Biochemist: The target is the bacterial Stage 0 sporulation protein A homolog.

Target sequence: MRILIAEDDFLSRKLIQKILLGYGKCDVVVDGVEAVESFILAHQEEEPYKLICLDIMMPRMDGTQALKKIREIEKQKGITEGERAKIIMTTALNDKETVMGSYNIGCDAYASKPLNIEKLHEVIGKLGFVKKE

Starting antibody Fv: VH: EVTLKESGPALVKPTQTLTLTCTFSGFSLSTDGVMIGWIRQPPGKALEWLANIRDEKYIYYNPSLKNRLTISKDTSKNQVVLTMTNMDPVDTATYYCARNRGSRINVWGQGTMVTVSS VL: DIQMTQSPSSLSASVGDRVTITCLASEDITFILAWYQQKPGKAPKLLIYAADFLKSGVPSRFSGSGSGTDYTLTISSLQPEDFATYYCQQYLSLQLTFGGGTKVEIK

Co-folded model of the target and the binder:
């Protein structure tokens, strides 16, 4: 499967990529505008992302804004909730309002920073994905 | 600094095949996900997109020109090559290569003027 | 394909004028639109992407707006170096298309 990672911090980006390579091919971007652009391109290529890992704090367009745009685009394309990309938000911002806001917009899970490898695998597993061999 | 330089003939006769090369400095074409495009502009006229390539699986052509265009990537030479068959005087234009960010054009080459005449 | 209609095709303005250029897409392009500036004899330069995000180093007098099918480039106070041709371009589809261009000239 195809995976998108949007993370502007180099070390966090490398760690997330290392973890997610066990599940599929990873595309990596560094801001929210690039996340939306990559999402659109993957759909046009008829190989849409199944999993998106989206950092909240990014330059130009934050992860919450990117999440909103992605969900709007899926709705415009007629993509059902069962077919849409699974989106994990990553954040150093543990405040309840930010997390609930992301769920209200339509994320499927969140993971707090600093990232815990075992918890990230657990979150991915709860979304229905399994490690490839 | 990323730079792109187009090279090829300045003059081509009608019916001949044009071959243009884009050479890159400041990054490697072996970098995963890099998309390279070609655009042309007839003198005093609008820009026209010709082709994009990421790799041999992801090649896109302007449908009005697709039967005349071939684009390829040579990562060992850090080059992208565009071939356009059956050239006509209306194909006289400045030809640009470009490095894309996703599908949008981020960095343009200087352009090379190609004149098609006898 | 997605056709881009740009207007006006040319305009004359004085230094300090507010200039507005319009780009109309034949279908909803969501905000996936770029603006380029091209000076005579030079390659185009990216000014704005995703409808309203300025490329690094572009002066703040340039702004973009719009959604759906209707997009606008605004120069709030025209400067002598802004005399150029401006192109919009959609990049929502794999078939990239440009507007016809708007030539901005000194009055």
């Amino acid at each position: 499967m195809r995976i998108l990672i949007a993370e502007d911090d180099f070390l966090s980006r490398k760690l997330i990529q290392k973890i997610l390579l066990g599940y599929g091919k990873c595309d990596v971007v560094v801001d929210g505008v690039e996340a939306v652009e990559s999402f659109i391109l993957a759909h046009q290529e008829e190989e849409p992302y199944k999993l998106i890992c989206l950092d909240i704090m990014m330059p130009r367009m934050d992860g919450t804004q990117a999440l909103k745009k992605i969900r709007e685009i899926e709705k415009q394309k007629g993509i059902t909730e069962g077919e849409r990309a699974k989106i994990i938000m990553t954040t150093a911002l543990n405040d309840k309002e930010t997390v609930m806001g992301s769920y209200n917009i339509g994320c499927d899970a969140y993971a707090s920073k600093p990232l815990n490898i075992e918890k990230l695998h657990e979150v991915i597993g709860k979304l229905g994905f399994v490690k490839k061999e | 600094e990323v730079t792109l330089k187009e090279s090829g003939p300045a003059l081509v006769k009608p019916t001949q095949t044009l071959t243009l090369t884009c050479t890159f400095s400041g990054f490697s074409l072996s970098t995963d996900g890099v998309m390279i495009g070609w655009i042309r502009q007839p003198p005093g006229k609008a820009l026209e997109w010709l082709a994009n390539i990421r790799d041999e699986k992801y090649i896109y052509y302007n449908p009005s020109l697709k039967n005349r265009l071939t684009i390829s990537k040579d990562t060992s030479k850090n080059q992208v090559v565009l071939t356009m068959t059956n050239m006509d005087p209306v194909d006289t234009a400045t030809y640009y290569c470009a490095r894309n960010r996703g599908s949008r054009i981020n960095v343009w080459g200087q352009g090379t003027m190609v004149t098609v005449s006898s | 394909d997605i056709q881009m209609t740009q207007s006006p095709s040319s305009l004359s303005a004085s230094v300090g004028d507010r200039v507005t250029i319009t780009c109309l897409a034949s279908e909803d392009i969501t905000f996936i639109l770029a603006w380029y500036q091209q000076k005579p004899g030079k390659a185009p330069k990216l000014l704005i992407y995703a409808a309203d995000f300025l490329k690094s180093g572009v002066p703040s007098r340039f702004s973009g707006s719009g959604s759906g099918t209707d997009y606008t480039l605004t120069i709030s106070s025209l400067q002598p170096e802004d005399f150029a041709t401006y192109y919009c371009q959609q990049y929502l589809s794999l078939q990239l298309t440009f507007g016809g261009g708007t030539k901005v000239e000194i009055k």

Structural biologist: Every structure and binding outcome here is computed rather than measured.

Biochemist: Numbering sequentially along the heavy chain (HC) and light chain (LC), what does HC Asp32→Glu do?

Structural biologist: Predicted binding is essentially unchanged, so the starting design remains the running best. This CDR-H1 aspartate only grazes target Lys25, and the longer glutamate finds no lasting partner.

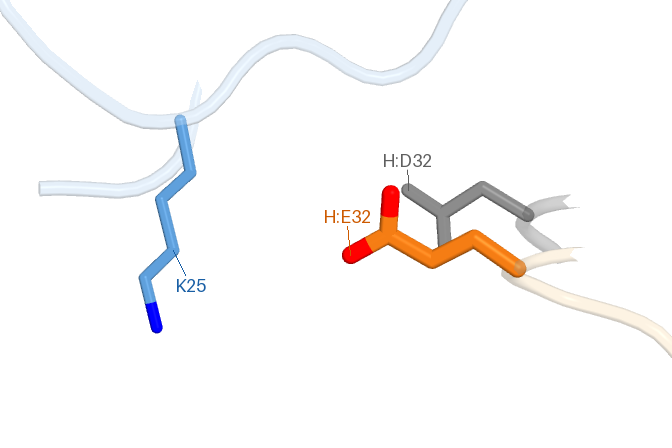
HC Asp32→Glu beside target Lys25, with the old side chain gray, the new one orange and target residues blue. Here and below, any dashes link polar atoms that lie close in one sampled model; the text counts only contacts that most of the models share.

Biochemist: What about HC Arg101→Leu/HC Arg104→Leu/LC Leu92→Phe?

Structural biologist: It underperforms badly in silico. In CDR-H3, Arg101 and Arg104 form salt bridges to target Glu34 and Glu37 respectively, while Leu92 in CDR-L3 rests on target Ile40. The variant cannot be placed reliably. Losing both charges may be responsible, but this trial cannot separate the substitutions.

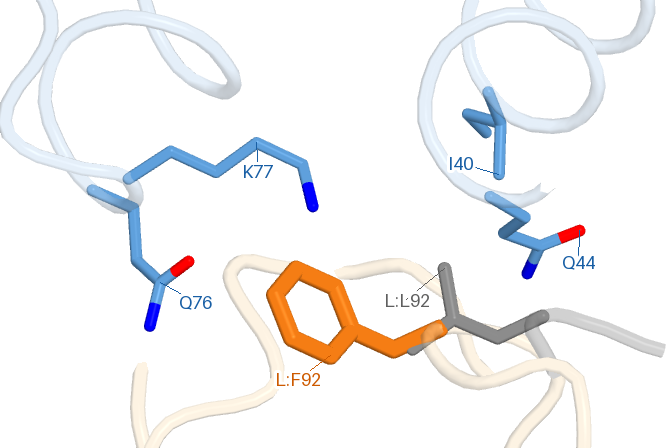
LC Leu92→Phe with target Ile40, Gln44, Gln76 and Lys77.

Biochemist: And LC Leu92→Phe alone?

Structural biologist: That gives a large predicted gain and becomes the running best. Phenylalanine keeps the contact with target Ile40, and LC Leu94 now also meets target Glu45. The broader ring probably covers the hydrophobic isoleucine better. The previous loss therefore points to one or both arginine replacements.

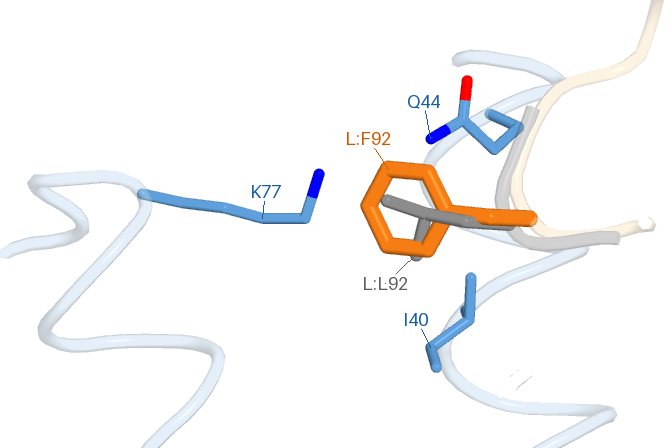
LC Leu92→Phe with target Ile40, Gln44 and Lys77.

Biochemist: From there, how does HC Arg101→Leu/LC Tyr49→His/LC Phe92→Tyr fare?

Structural biologist: Predicted binding is sharply reduced. In the running best, HC Arg101 pairs with target Glu34, the framework residue LC Tyr49 lies against target Val33, and LC Phe92 covers target Ile40. With no dependable model of the new complex, the cause stays open.

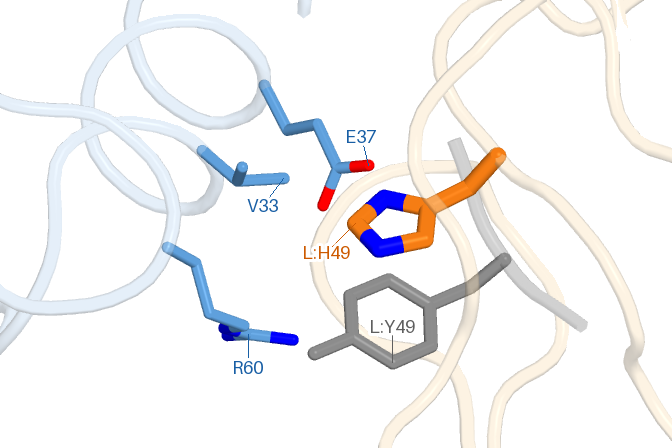
LC Tyr49→His with target Val33, Glu37 and Arg60.

Biochemist: What happens with HC Arg104→Tyr?

Structural biologist: It brings a large predicted loss. The arginine bridges both target Glu34 and Glu37 in the running best, whereas the tyrosine variant has no convincing bound arrangement. This acidic patch seems to need a positive charge that a neutral ring cannot supply.

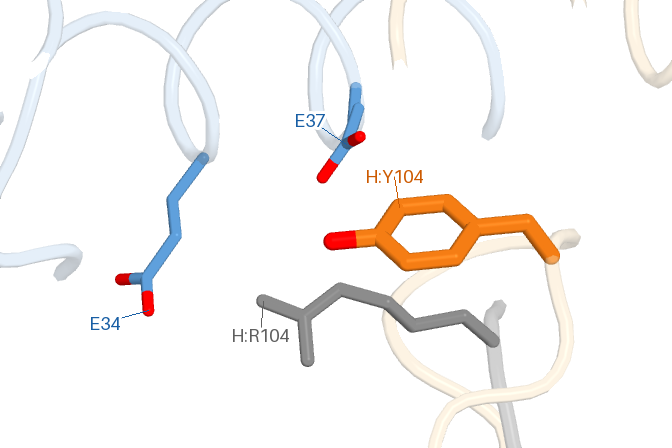
HC Arg104→Tyr with target Glu34 and Glu37.

Biochemist: And HC Arg54→Asn, in CDR-H2?

Structural biologist: It underperforms by a wide margin in silico. The arginine forms a salt bridge with target Glu45, despite sitting near the like charge of target Arg2. With asparagine, the antibody's placement becomes uncertain, suggesting that the bridge outweighs any repulsion.

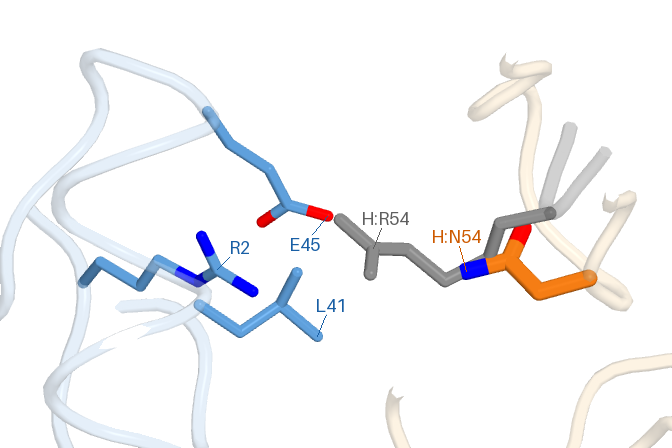
HC Arg54→Asn with target Arg2, Leu41 and Glu45.

Biochemist: What does LC Phe92→Tyr do by itself?

Structural biologist: Predicted binding is about the same, and phenylalanine stays. Either ring sits against target Ile40, so the hydroxyl appears tolerated. That shifts suspicion in the earlier combination toward HC Arg101→Leu or LC Tyr49→His.

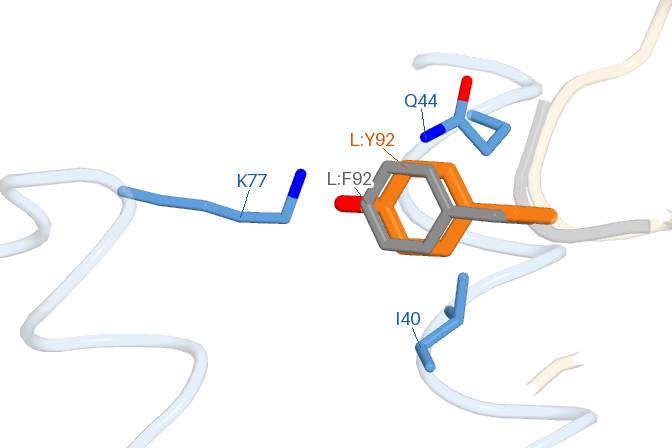
LC Phe92→Tyr with target Ile40, Gln44 and Lys77.

Biochemist: How about LC Ile32→Leu, in CDR-L1?

Structural biologist: It roughly ties in silico and is not carried forward. Both isomers offer target Ile40 a similar hydrophobic surface. HC Arg104 gains packing against target Glu37, and LC Thr30 against target Ile40, without evident benefit.

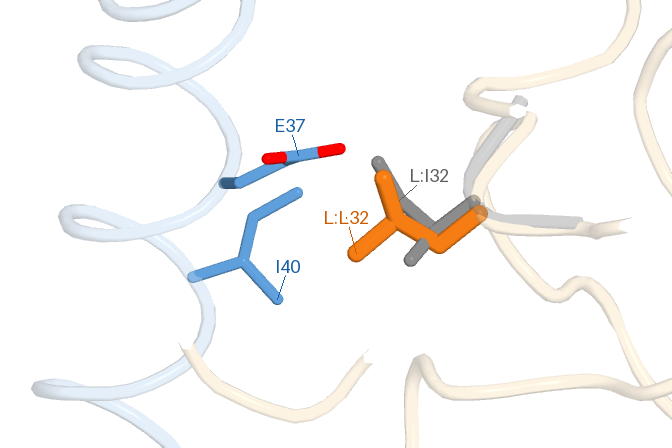
LC Ile32→Leu with target Glu37 and Ile40.

Biochemist: And HC Arg101→Asn?

Structural biologist: Predicted binding holds level, so the running best keeps arginine. The salt bridge to target Glu34 becomes a hydrogen bond. A neutral polar partner apparently suffices here.

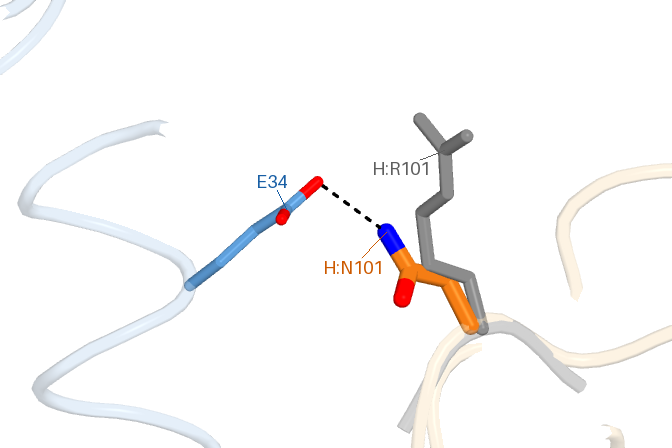
HC Arg101→Asn with target Glu34.

Biochemist: What comes of HC Asp32→Gln/LC Tyr91→Arg/LC Leu94→Asp?

Structural biologist: A steep predicted loss. HC Asp32 has no stable contact to lose, but in CDR-L3, Tyr91 presses against target Glu37 and hydrogen-bonds to it, while Leu94 lies along target Gln44 and Glu45. The variant yields no trustworthy complex. Removing the ring or putting an acid beside target Glu45 could each hurt, though neither is isolated here.

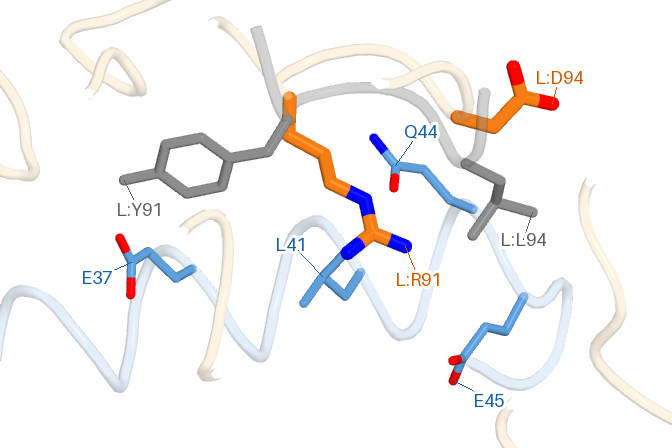
LC Leu94→Asp/LC Tyr91→Arg with target Glu37, Leu41, Gln44 and Glu45.

Biochemist: What about LC Tyr49→Trp?

Structural biologist: Predicted binding is reduced. Tyrosine contacts target Val33, and tryptophan also reaches target Glu34, Glu37 and Arg60. The contacts alone do not explain the loss, although a bulky, mostly nonpolar ring may suit those charged neighbors poorly.

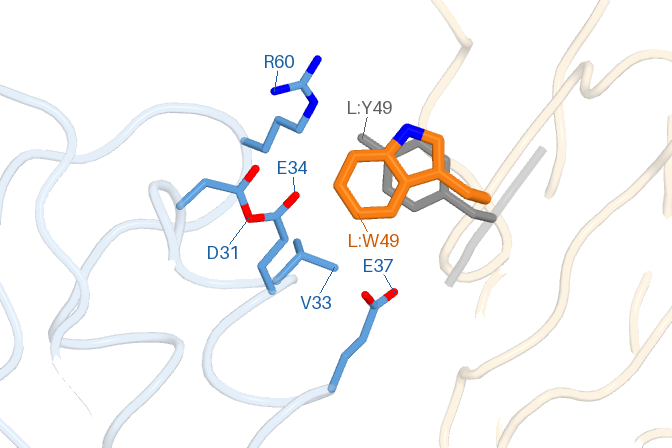
LC Tyr49→Trp with target Asp31, Val33, Glu34, Glu37 and Arg60.

Biochemist: How does HC Arg54→Tyr compare?

Structural biologist: It falls far below the running best in silico. Tyrosine cannot reproduce the salt bridge to target Glu45, and no clear binding geometry emerges. Since small and large neutral residues both fare poorly, charge is probably what matters.

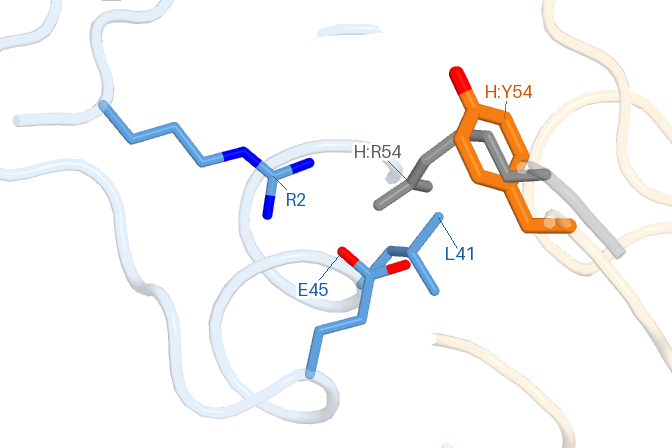
HC Arg54→Tyr with target Arg2, Leu41 and Glu45.

Biochemist: And HC Tyr58→Ala/LC Phe31→Met/LC Phe53→Tyr?

Structural biologist: This outperforms the running best in silico, and all three are carried forward. In CDR-H2, Tyr58 leans on target Glu45 and hydrogen-bonds to target Glu47; alanine hardly reaches the former, and HC Lys57 loses its salt bridge to the latter. In CDR-L1, Phe31 contacts target Val36 and Lys69, while methionine just brushes that lysine. In CDR-L2, Tyr53 keeps phenylalanine's contacts with target Val33 and Arg60. These thinner contacts do not explain the gain, and no single substitution can be credited.

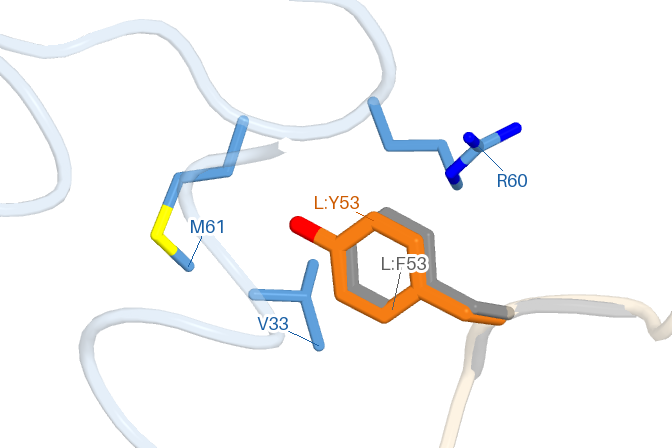
LC Phe53→Tyr with target Val33, Arg60 and Met61.

Biochemist: What does HC Gly102→Pro do in CDR-H3?

Structural biologist: Predicted binding is improved, making this the running best. Glycine scarcely meets target Leu41, whereas proline nestles against target Glu34, Glu37 and Ser38. HC Ser103 gains packing with target Leu41, and HC Arg104 with target Glu37, although HC Arg101 loses its bridge to target Glu34. Proline plausibly fills space against the helix while stiffening the loop.

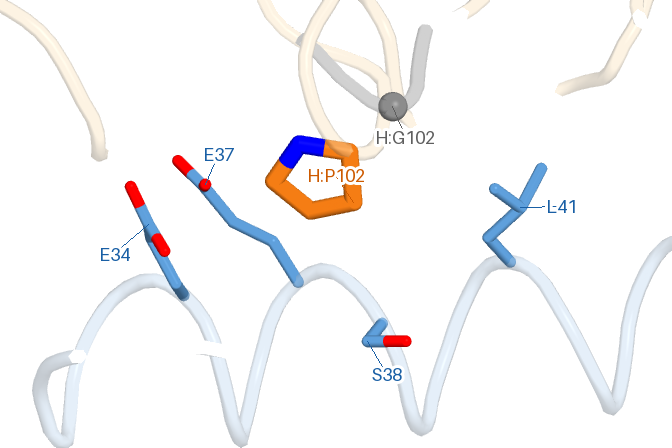
HC Gly102→Pro with target Glu34, Glu37, Ser38 and Leu41.

Biochemist: How about HC Asp55→Thr/HC Tyr60→Trp/LC Tyr53→Phe?

Structural biologist: The predicted loss is large. In CDR-H2, Thr55 gives up aspartate's faint contact with target Lys25, and Trp60 still lies against target Glu45 but lacks tyrosine's hydrogen bond to it. Either ring at LC position 53 contacts target Val33, Arg60 and Met61. Elsewhere, LC Thr30, Phe92 and Leu94 lose contact with target Ile73, Gln44 and Glu45 respectively. Tryptophan may be shifting the interface, but this trial does not isolate it.

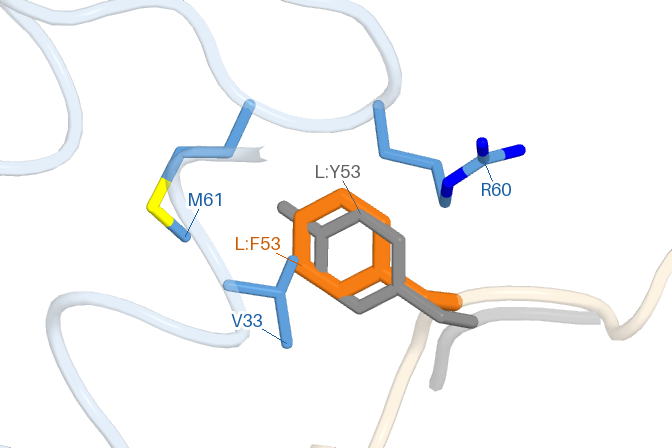
LC Tyr53→Phe with target Val33, Arg60 and Met61.

Biochemist: And LC Tyr91→His?

Structural biologist: It underperforms heavily in silico. Tyrosine gives target Glu37 both a ring surface and a hydrogen bond, and the histidine variant has no well-defined placement. The shorter side chain probably cannot do both jobs.

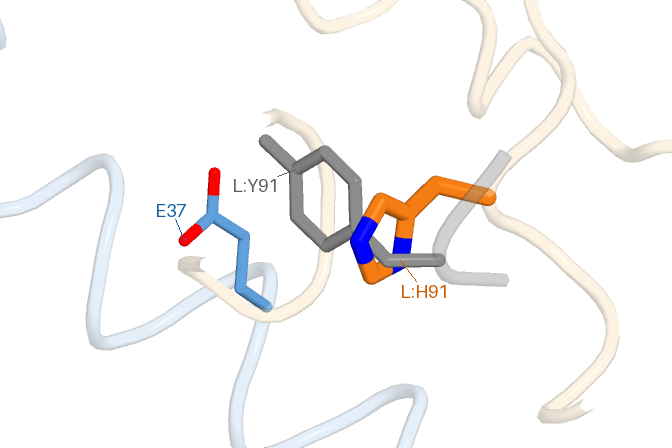
LC Tyr91→His with target Glu37.

Biochemist: What happens with HC Arg54→Met/HC Ser103→Arg/LC Thr30→Ser?

Structural biologist: Predicted binding is greatly reduced. The original residues engage target Glu45, Leu41 and Ile73 respectively, and the new complex is too uncertain to interpret. Losing the HC Arg54 salt bridge fits the earlier trials, though the other substitutions may contribute.

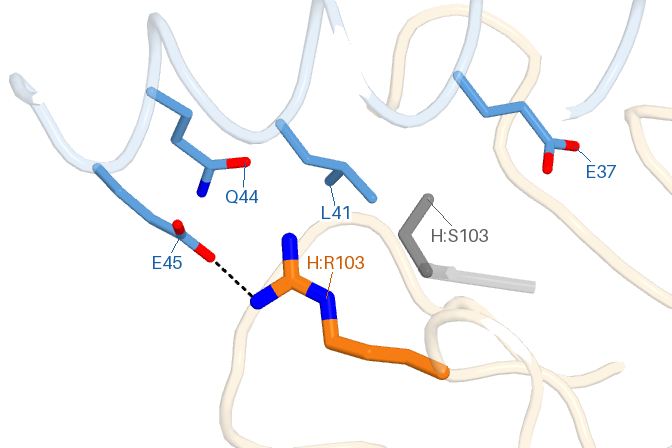
HC Ser103→Arg with target Glu37, Leu41, Gln44 and Glu45.

Biochemist: Which design is best overall?

Structural biologist: The one carrying HC Tyr58→Ala/HC Gly102→Pro/LC Phe31→Met/LC Phe53→Tyr/LC Leu92→Phe. It far outperforms the start in silico, and its interface is modelled with confidence.

Final design: VH: EVTLKESGPALVKPTQTLTLTCTFSGFSLSTDGVMIGWIRQPPGKALEWLANIRDEKAIYYNPSLKNRLTISKDTSKNQVVLTMTNMDPVDTATYYCARNRPSRINVWGQGTMVTVSS VL: DIQMTQSPSSLSASVGDRVTITCLASEDITMILAWYQQKPGKAPKLLIYAADYLKSGVPSRFSGSGSGTDYTLTISSLQPEDFATYYCQQYFSLQLTFGGGTKVEIK

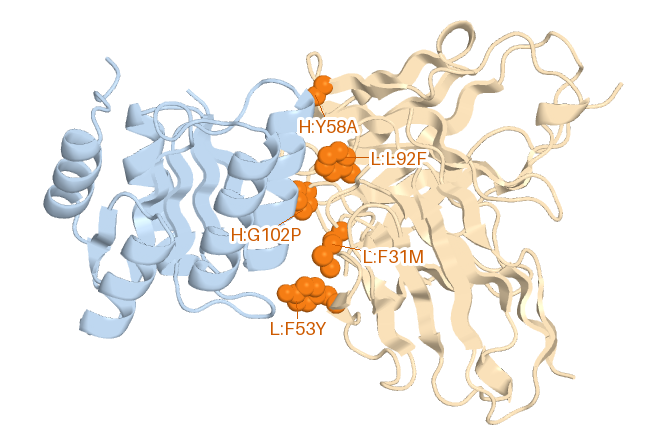
The final complex, with the target pale blue, the binder pale orange and side chains that differ from the start as orange spheres.

Biochemist: So what does this target want from a binder?

Structural biologist: The predictions favor pairing each of two helical glutamates with an arginine and a tyrosine: HC Arg104 and LC Tyr91 for target Glu37, and HC Arg54 and HC Tyr60 for target Glu45, though HC Tyr60 is never varied alone. They also favor proline at HC 102 against the helix, an aromatic ring at LC 92 over target Ile40, and isoleucine or leucine at LC 32 beside it. LC Tyr49 and Tyr53 cover target Val33, while HC 101 accepts arginine or asparagine.

They argue against neutral replacements for HC Arg54 or Arg104, histidine at LC 91 and tryptophan at LC 49. Tryptophan at HC 60 and aspartate at LC 94 are suspect, but only from combined substitutions. Matching the chemistry of the central contacts appears to matter more than adding contacts.